# Side-chain preferences of a Bacillaceae helix-turn-helix protein

A tryptophan lies among aromatic and aliphatic side chains on the strands of the target, a helix-turn-helix domain-containing protein from Bacillaceae. The binding site extends from this patch across several loops to a hydrophobic helical surface.

The target sequence is: MNSIGEKVRDLRSERRMTLKQVSEKTGLSISFISQVETNKCSVTLESLMKISEALNVKPSYFFPKEANTSYKKSVVISKQPNVEENESAIDFAYKDLSGKFSDQRFTPTLITLEPRKEGVTPMSHSGQEFIYILEGTLTIIMNDDLIDLKPGESIHMESTIPHNWMNLTDSIIKFLYVSAN

The starting design, a three-helix minibinder of 68 residues, is: SFYLLIQRDPDLRRMFENYFREQLREHRERERRRGRLSARARERAEEQLAVQAFFYFRLLYRRFVRSQ

Modelled complex:
């Protein structure tokens, strides 16, 4: 199986592009691209997206196990509202409700959060998110503020604002979490 | 499962490890600015961070492979 670096080098050669040309199209340094191609450093998903655009391939090219699944689906119906996938973690379970479509634009997730009285830290990530509470009271830490959301309440936010979820109650919380770029 | 995918793909595993390492670095810098946590509280916060980082990395990966 070819590494990501080998795939990048092979594609660049097939396109008859220099490292300089890829650097100009991506904004990544020549040195960085060379190190990625020779497996001397890891690439982030964001940088690999820029490289895939410069080399005119779909991002799924780099992960061939993913390339075939998106072609087969245009509708997915879920009739089981509870958590079914074993993505177990301490006090946190989720079910991916997306259709896993080609060019998927958002990811809806059903989240079940067990009580946890302390021990979260704010995190940031790209994109936007929307949360709608189905059951229980969710506490969101956002910058220095605590915000409580009850069933039927929602928040829509830029995900780059440092934030995290807390269950400061004695009961489970269920909420819909939707993330997008 | 996504956990199995990461375990069997060395490139993807390295990408997640680097993602998590950066999240942990940012957490520890913020912790220093806000004051000290007890050793137990720090351990619990880092456990949750790992869970949350894995969840977010999975979302980033899925956006990536499903992009045009």
């Amino acid at each position: 199986m070819n590494s990501i670096g080998e795939k990048v080098r092979d594609l660049r050669s097939e396109r008859r592009m220099t490292l300089k040309q890829v650097s100009e199209k991506t904004g990544l340094s020549i040195s960085f691209i060379s190190q990625v191609e020779t497996n001397k450093c890891s690439v982030t998903l964001e940088s690999l997206m820029k490289i895939s655009e410069a080399l005119n391939v779909k991002p799924s090219y780099f992960f061939p196990k993913e390339a075939n699944t998106s072609y087969k689906k245009s509708v997915v119906i879920s009739k089981q509202p509870n958590v079914e996938e074993n993505e177990s973690a301490i006090d946190f379970a989720y079910k991916d409700l997306s259709g896993k479509f080609s060019d998927q634009r958002f990811t809806p997730t059903l989240i079940t959060l067990e009580p946890r009285k302390e021990g979260v830290t704010p995190m940031s990530h790209s994109g936007q998110e929307f949360i709608y509470i189905l059951e229980g009271t969710l506490t969101i830490i956002m910058n220095d503020d605590l915000i409580d959301l009850k069933p039927g309440e929602s928040i829509h936010m830029e995900s780059t604002i440092p934030h995290n979820w807390m269950n400061l109650t004695d009961s489970i919380i269920k909420f819909l979490y939707v993330s997008a770029n | 499962s996504f956990y199995l995918l990461i375990q069997r793909d060395p490139d993807l595993r390295r990408m997640f490890e680097n993602y998590f390492r950066e999240q942990l670095r940012e957490h520890r810098e913020r912790e220093r600015r806000r004051g000290r946590l007890s050793a137990r509280a720090r351990e619990r916060a880092e456990e949750q961070l790992a869970v949350q980082a894995f969840f977010y990395f999975r979302l980033l990966y899925r956006r990536f492979v499903r992009s045009q």

All structures and changes in binding described here are computed, and none has been checked by experiment. Each design is made from, and compared with, the best one so far, called the baseline.

## The aromatic patch and the first helix

Phe55Leu is predicted to leave the binder weaker, and is dropped. From the binder's third helix, Phe55 lies against target Phe92, Tyr94, Thr109, Ile111, Trp165 and Tyr177. Leucine still reaches Phe92, Trp165 and Tyr177 but loses the rest, suggesting that this broad patch needs the area of a ring as well as hydrophobicity.

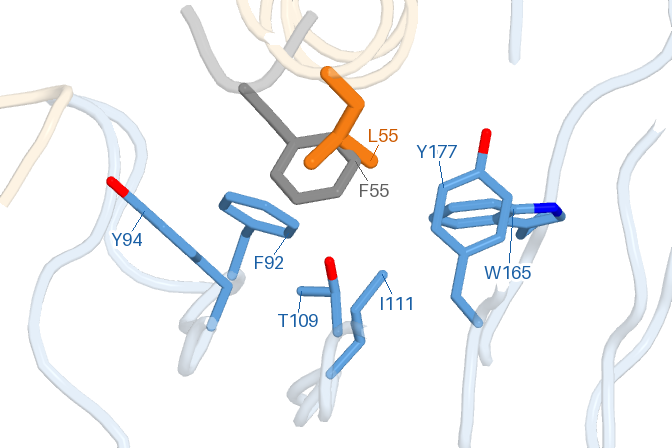
Phe55Leu, with the old side chain in gray, the new one in orange, and target residues including Phe92, Trp165 and Tyr177 in blue. Throughout, dashed lines are the polar contacts of just the one model drawn; the text follows the consensus of the predictions, so the two can differ.

Predicted binding strength for the design combining Leu5Glu and Phe54Leu is higher than for the baseline, and both substitutions are carried forward. In the binder's first helix, Leu5 only grazes target Lys65 and Glu66, and glutamate places a like charge near the latter. Binder Phe54 brushes target Tyr94, whereas Leu54 has no stable partner. Nearby, binder Arg58 settles against target Asp96 and binder Tyr61 against target Leu45. The substituted residues' own contacts do not explain the gain, and this design cannot assign it to either.

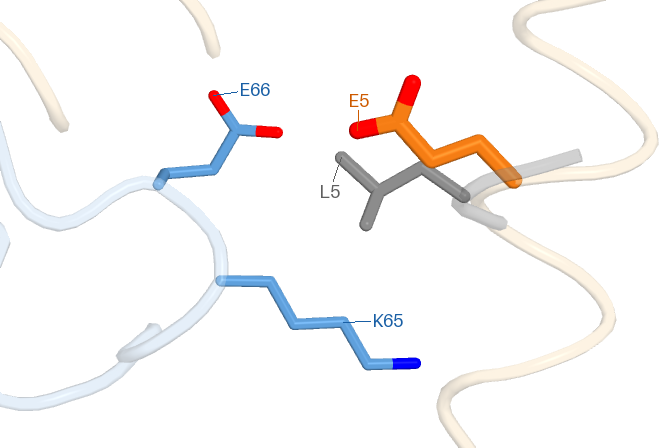
Leu5Glu beside target Lys65 and Glu66.

## The end of the third helix

If the binder is given Arg63Gln, it is expected to bind no differently, so the baseline stands. Arginine forms hydrogen bonds with target Ser179 and Asn181 and touches Ala180. The shorter glutamine holds only Asn181, which suggests that a neutral polar group suffices here.

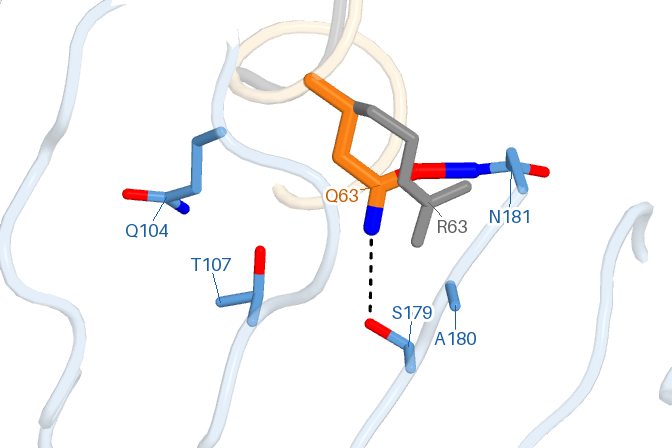
Arg63Gln with target Ser179, Ala180 and Asn181.

With Arg66Gln, computed affinity is neither gained nor lost, and arginine stays. Glutamine gives up the hydrogen bonds to target Ser98 and Gln104, but keeps the main-chain bond to Asp103 and meets Tyr71. It also removes a positive charge beside target Lys100, which may offset the losses.

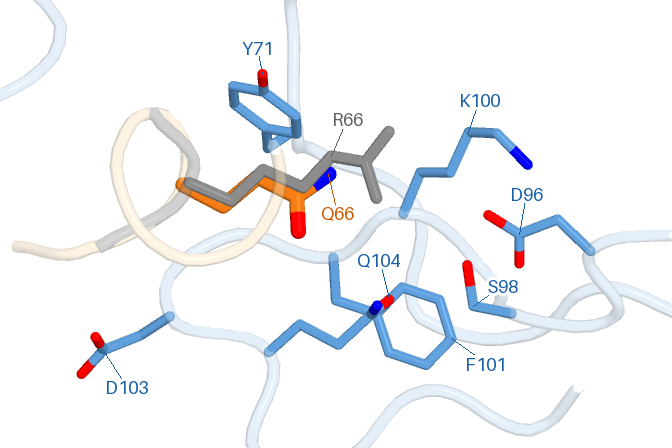
Arg66Gln among target Tyr71, Ser98, Lys100, Asp103 and Gln104.

## The binder's amino terminus and the hydrophobic contacts

Phe2Lys with Met15Ser is predicted to render the binder far less potent at binding, and the pair is discarded. Met15, in the binder's second helix, rests on target Val43, Thr44, Leu45 and Phe63, while serine merely skims Thr44 and Leu45. The backbone hydrogen bond from binder position 2 to target Glu87 disappears, as does the bond between binder Asp11 and the backbone of target Ile4. Lost hydrophobic packing is a plausible cause, although the substitutions are not separated.

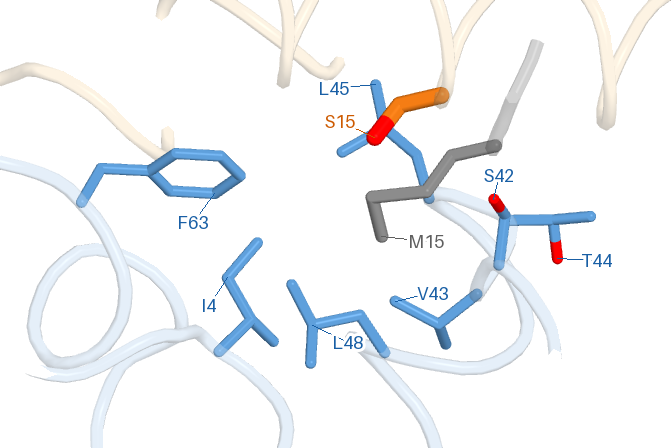
Met15Ser facing target Val43, Thr44, Leu45 and Phe63.

The modelled complex bearing Phe2Gln is about as tight as that of the baseline, which is retained. Like lysine, glutamine loses the backbone bond to target Glu87, so that bond appears dispensable. This points toward Met15Ser in the preceding loss, without excluding harm from the lysine's charge.

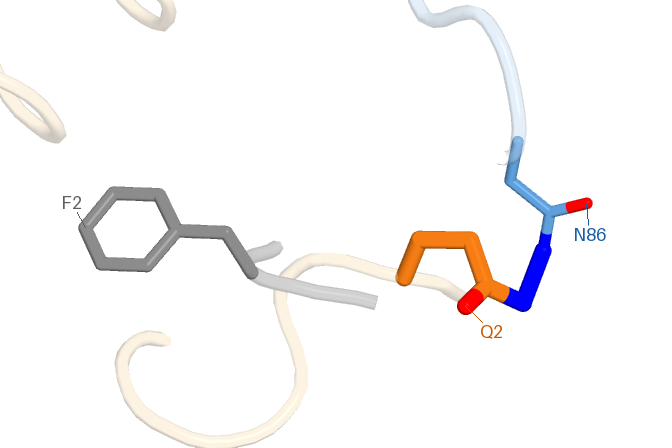
Phe2Gln near target Asn86, with the old binder laid onto the new pose.

Ser1Asn with Tyr56Phe leaves an equally good binder in the prediction, and neither is adopted. Asparagine loosens the touch of the binder's first residue on target Glu87. Binder Phe56 keeps the tyrosine's contacts with target Met123 and His125 and adds Trp165, implying that the hydroxyl contributes little.

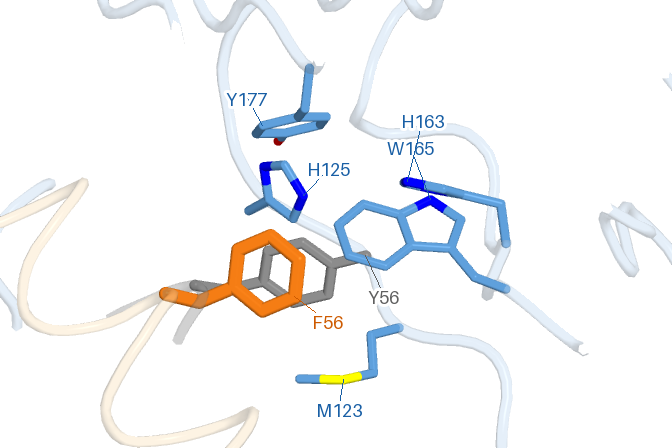
Tyr56Phe with target Met123, His125 and Trp165.

## Polar sites of the third helix and the rim of the first

Predicted binding strength for the design carrying Gln52Glu and Arg66Tyr is far lower than for the baseline, and both are rejected. In the baseline, binder Gln52 lies against target Phe92 and Met123, and binder Arg66 bonds to target Ser98, Asp103 and Gln104. The variant cannot be placed reliably on the target, so its contacts are unknown. A carboxylate in nonpolar surroundings could be costly, as could a rigid ring against the loop.

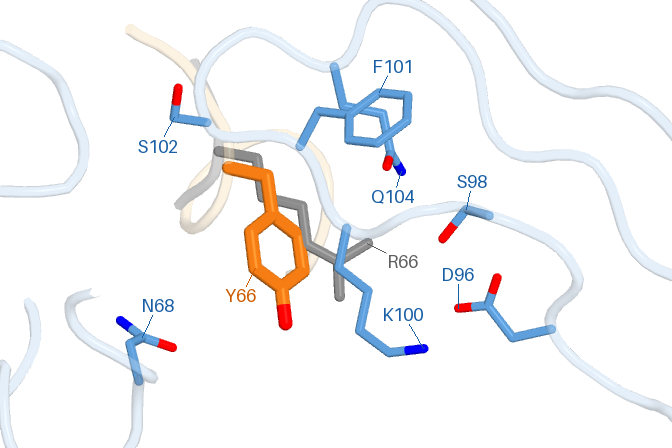
Arg66Tyr with target Ser98, Lys100 and Gln104.

Given Glu5Leu, which restores the starting residue, the binder is expected to bind just as well, and Glu5 remains. Leucine makes only glancing contact with target Glu66 and removes the pairing of like charges. Because this design differs from the start only by Phe54Leu, that substitution probably accounts for the earlier gain, perhaps by altering how the third helix sits.

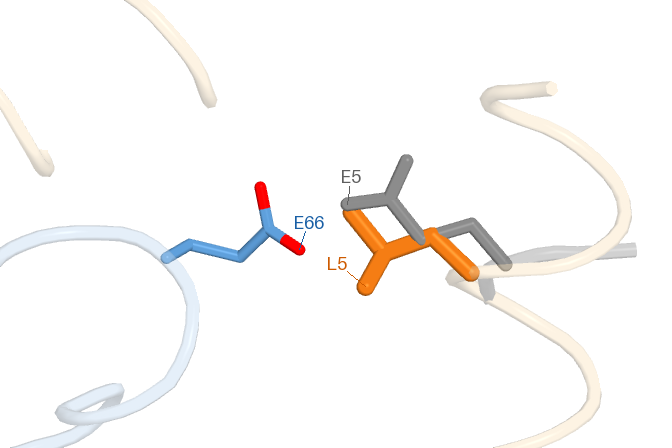
Glu5Leu beside target Glu66.

As a result of Phe2Leu, predicted affinity is lost, so phenylalanine is kept. The backbone bond to target Glu87 survives, but elsewhere binder Leu12 parts from target Phe63 and binder Val65 from target Glu66. The local contacts do not explain why leucine does harm where glutamine does not.

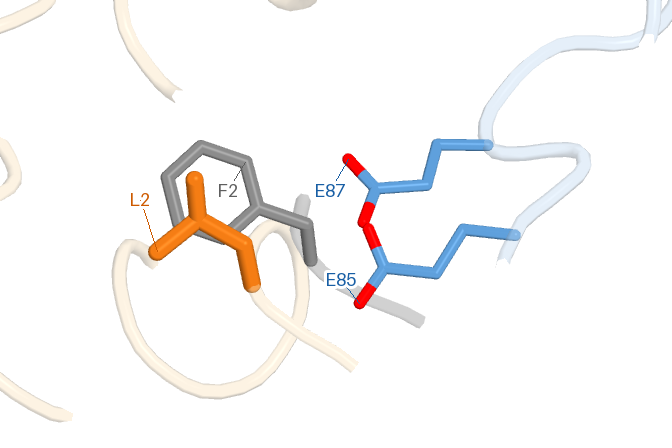
Phe2Leu near target Glu85 and Glu87.

Arg66Met renders the modelled binder neither more nor less potent at binding, and is not taken up. Methionine lies along target Tyr71, Lys100 and Gln104 and preserves the main-chain bond to Asp103, while the bonds to Ser98 and Gln104 go. As with glutamine, a flexible neutral side chain seems able to stand in for arginine.

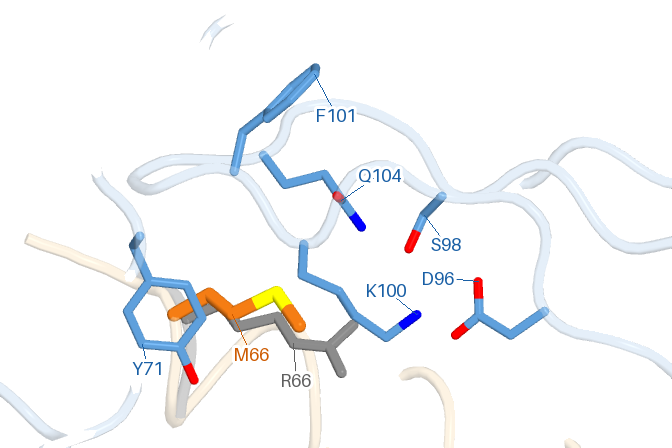
Arg66Met with target Tyr71, Lys100 and Gln104.

The complex formed with the Arg63Tyr binder is predicted to be far looser than with the baseline, which stands. Arginine bonds to target Ser179 and Asn181, but no trustworthy binding arrangement emerges for tyrosine. Since glutamine is tolerated, the bulk and rigidity of the ring are likelier causes than the missing charge.

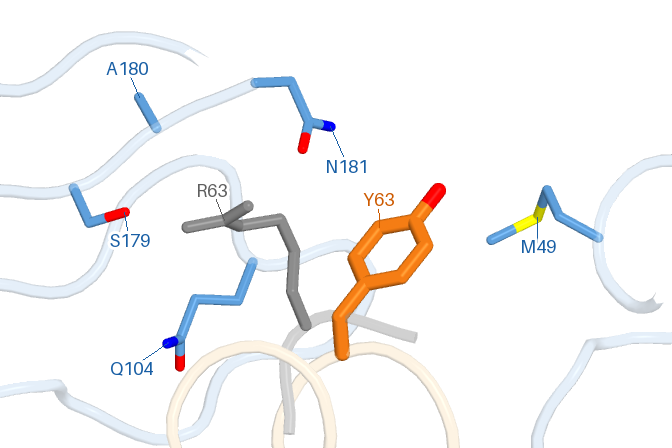
Arg63Tyr near target Ser179, Ala180 and Asn181, with the variant laid onto the earlier design's pose.

## The second helix and the target loops

Glu31Gln is predicted to leave the binder stronger, and enters the baseline. The glutamate, in the binder's second helix, has no lasting contact, whereas glutamine rests against target Gly119. Neighboring binder Arg30 now touches target Thr121, although the salt bridge between binder Arg44 and target Glu118 is lost. A neutral amide may approach this loop more easily than an acid, since the loop carries its own negative charge at Glu118.

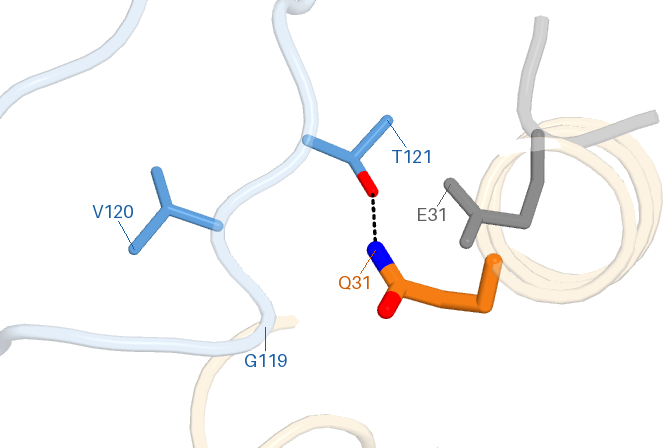
Glu31Gln beside target Gly119, Val120 and Thr121.

Computed binding strength for the Arg30Tyr design is higher than for this baseline, and the tyrosine is carried forward. Both side chains lie on target Thr121 and Pro122, but an aromatic face is generally well suited to a proline ring. Binder Gln31 also gains a hydrogen bond to the backbone of target Val120, consistent with a closer fit along the loop.

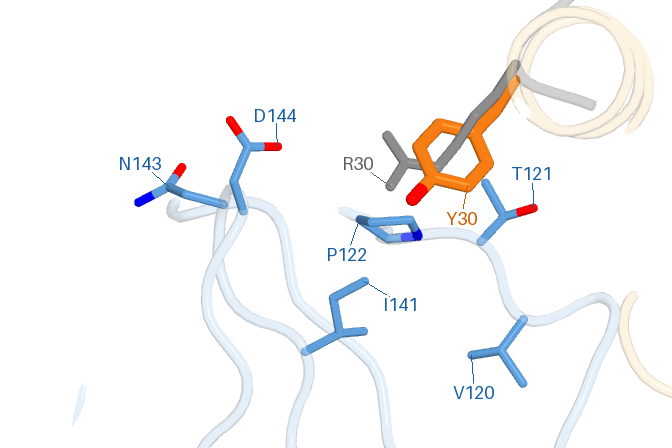
Arg30Tyr with target Val120, Thr121 and Pro122.

If the binder receives Asn18Asp, it is expected to bind no differently, and asparagine stays. Both residues form a hydrogen bond with target Ser42. They are similar in size and either can accept a bond from a hydroxyl, which may explain the indifference to charge.

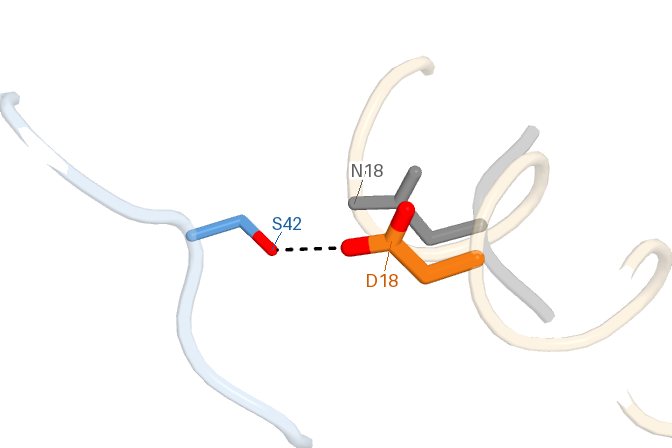
Asn18Asp beside target Ser42.

Gln23His brings neither gain nor loss of predicted affinity, leaving the baseline unchanged. Histidine leans on target Met123 as glutamine does, and its ring apparently adds nothing to that contact.

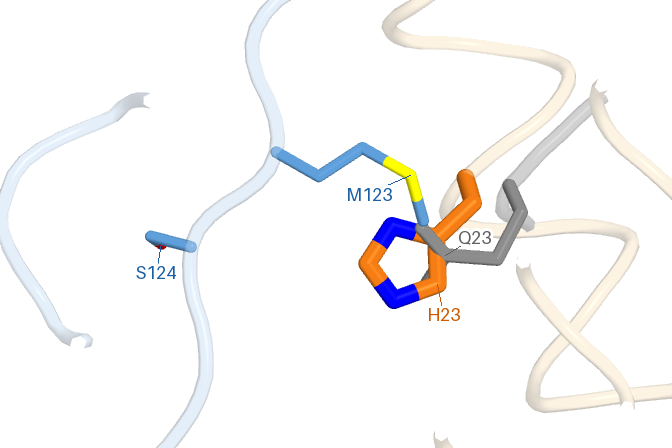
Gln23His with target Met123 and Ser124.

## The basic residues of the third helix

Arg63Gln, applied to the present baseline, is again predicted to render the binder no more or less potent at binding, and is set aside. Arginine here bonds to target Ser126, Ser179 and Asn181, while glutamine reaches only Ser179. The richer network seems to bring little net benefit, possibly because these polar groups can bond to water instead.

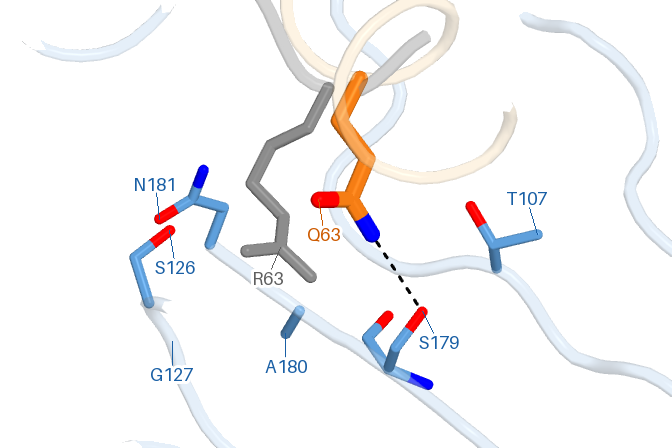
Arg63Gln with target Ser126, Ser179 and Asn181.

The modelled complex bearing Asn18Asp and Arg62Lys is about as tight as that of the baseline, and neither substitution is kept. Aspartate again preserves the bond to target Ser42. Binder Arg62 forms a salt bridge with target Glu66, whereas lysine pairs with target Asp96 and bonds to Ser98, apparently exchanging one acidic partner for a comparable one.

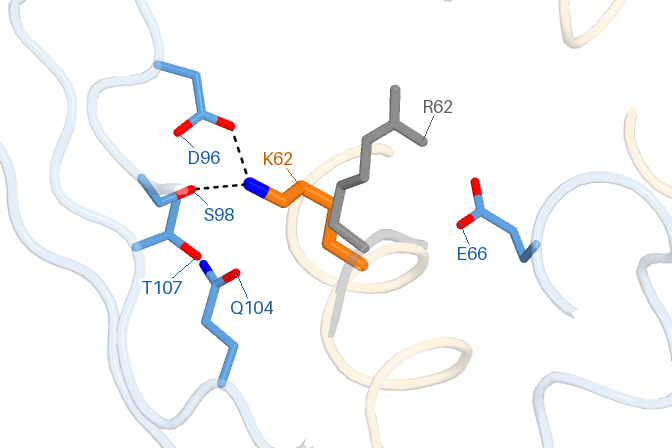
Arg62Lys with target Glu66, Asp96 and Ser98.

## The interface as a whole

The best design carries Leu5Glu, Arg30Tyr, Glu31Gln and Phe54Leu. It is predicted to bind far better than the starting design, and its interface is modelled with confidence.

Its sequence is: SFYLEIQRDPDLRRMFENYFREQLREHREYQRRRGRLSARARERAEEQLAVQALFYFRLLYRRFVRSQ

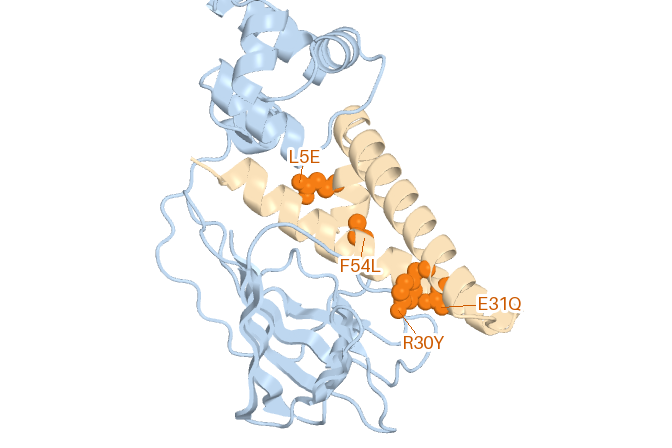
The final complex, with the target in pale blue, the binder in pale orange, and side chains that differ from the start as orange spheres.

The predictions favor large hydrophobic side chains on the target's nonpolar surfaces. Binder position 55 prefers phenylalanine to leucine against the strands, and position 15 probably needs a long nonpolar residue such as methionine beside target Leu45 and Phe63. Binder Phe64 also covers that helical surface, although it is never varied. Either tyrosine or phenylalanine appears to serve at position 56, while position 54 seems better as leucine despite lacking a direct partner.

Along the target loop from Gly119 to Pro122, the predictions favor tyrosine at binder position 30 and a neutral amide at 31 over the original charged residues. Binder positions 18 and 23 accept similar polar residues, 62 accepts lysine or arginine, and 63 and 66 tolerate the flexible neutral replacements tried. The changes to avoid are a smaller side chain at 55, leucine at 2 and tyrosine at 63, together with two pairs whose members are not tested singly: Phe2Lys with Met15Ser, and Gln52Glu with Arg66Tyr.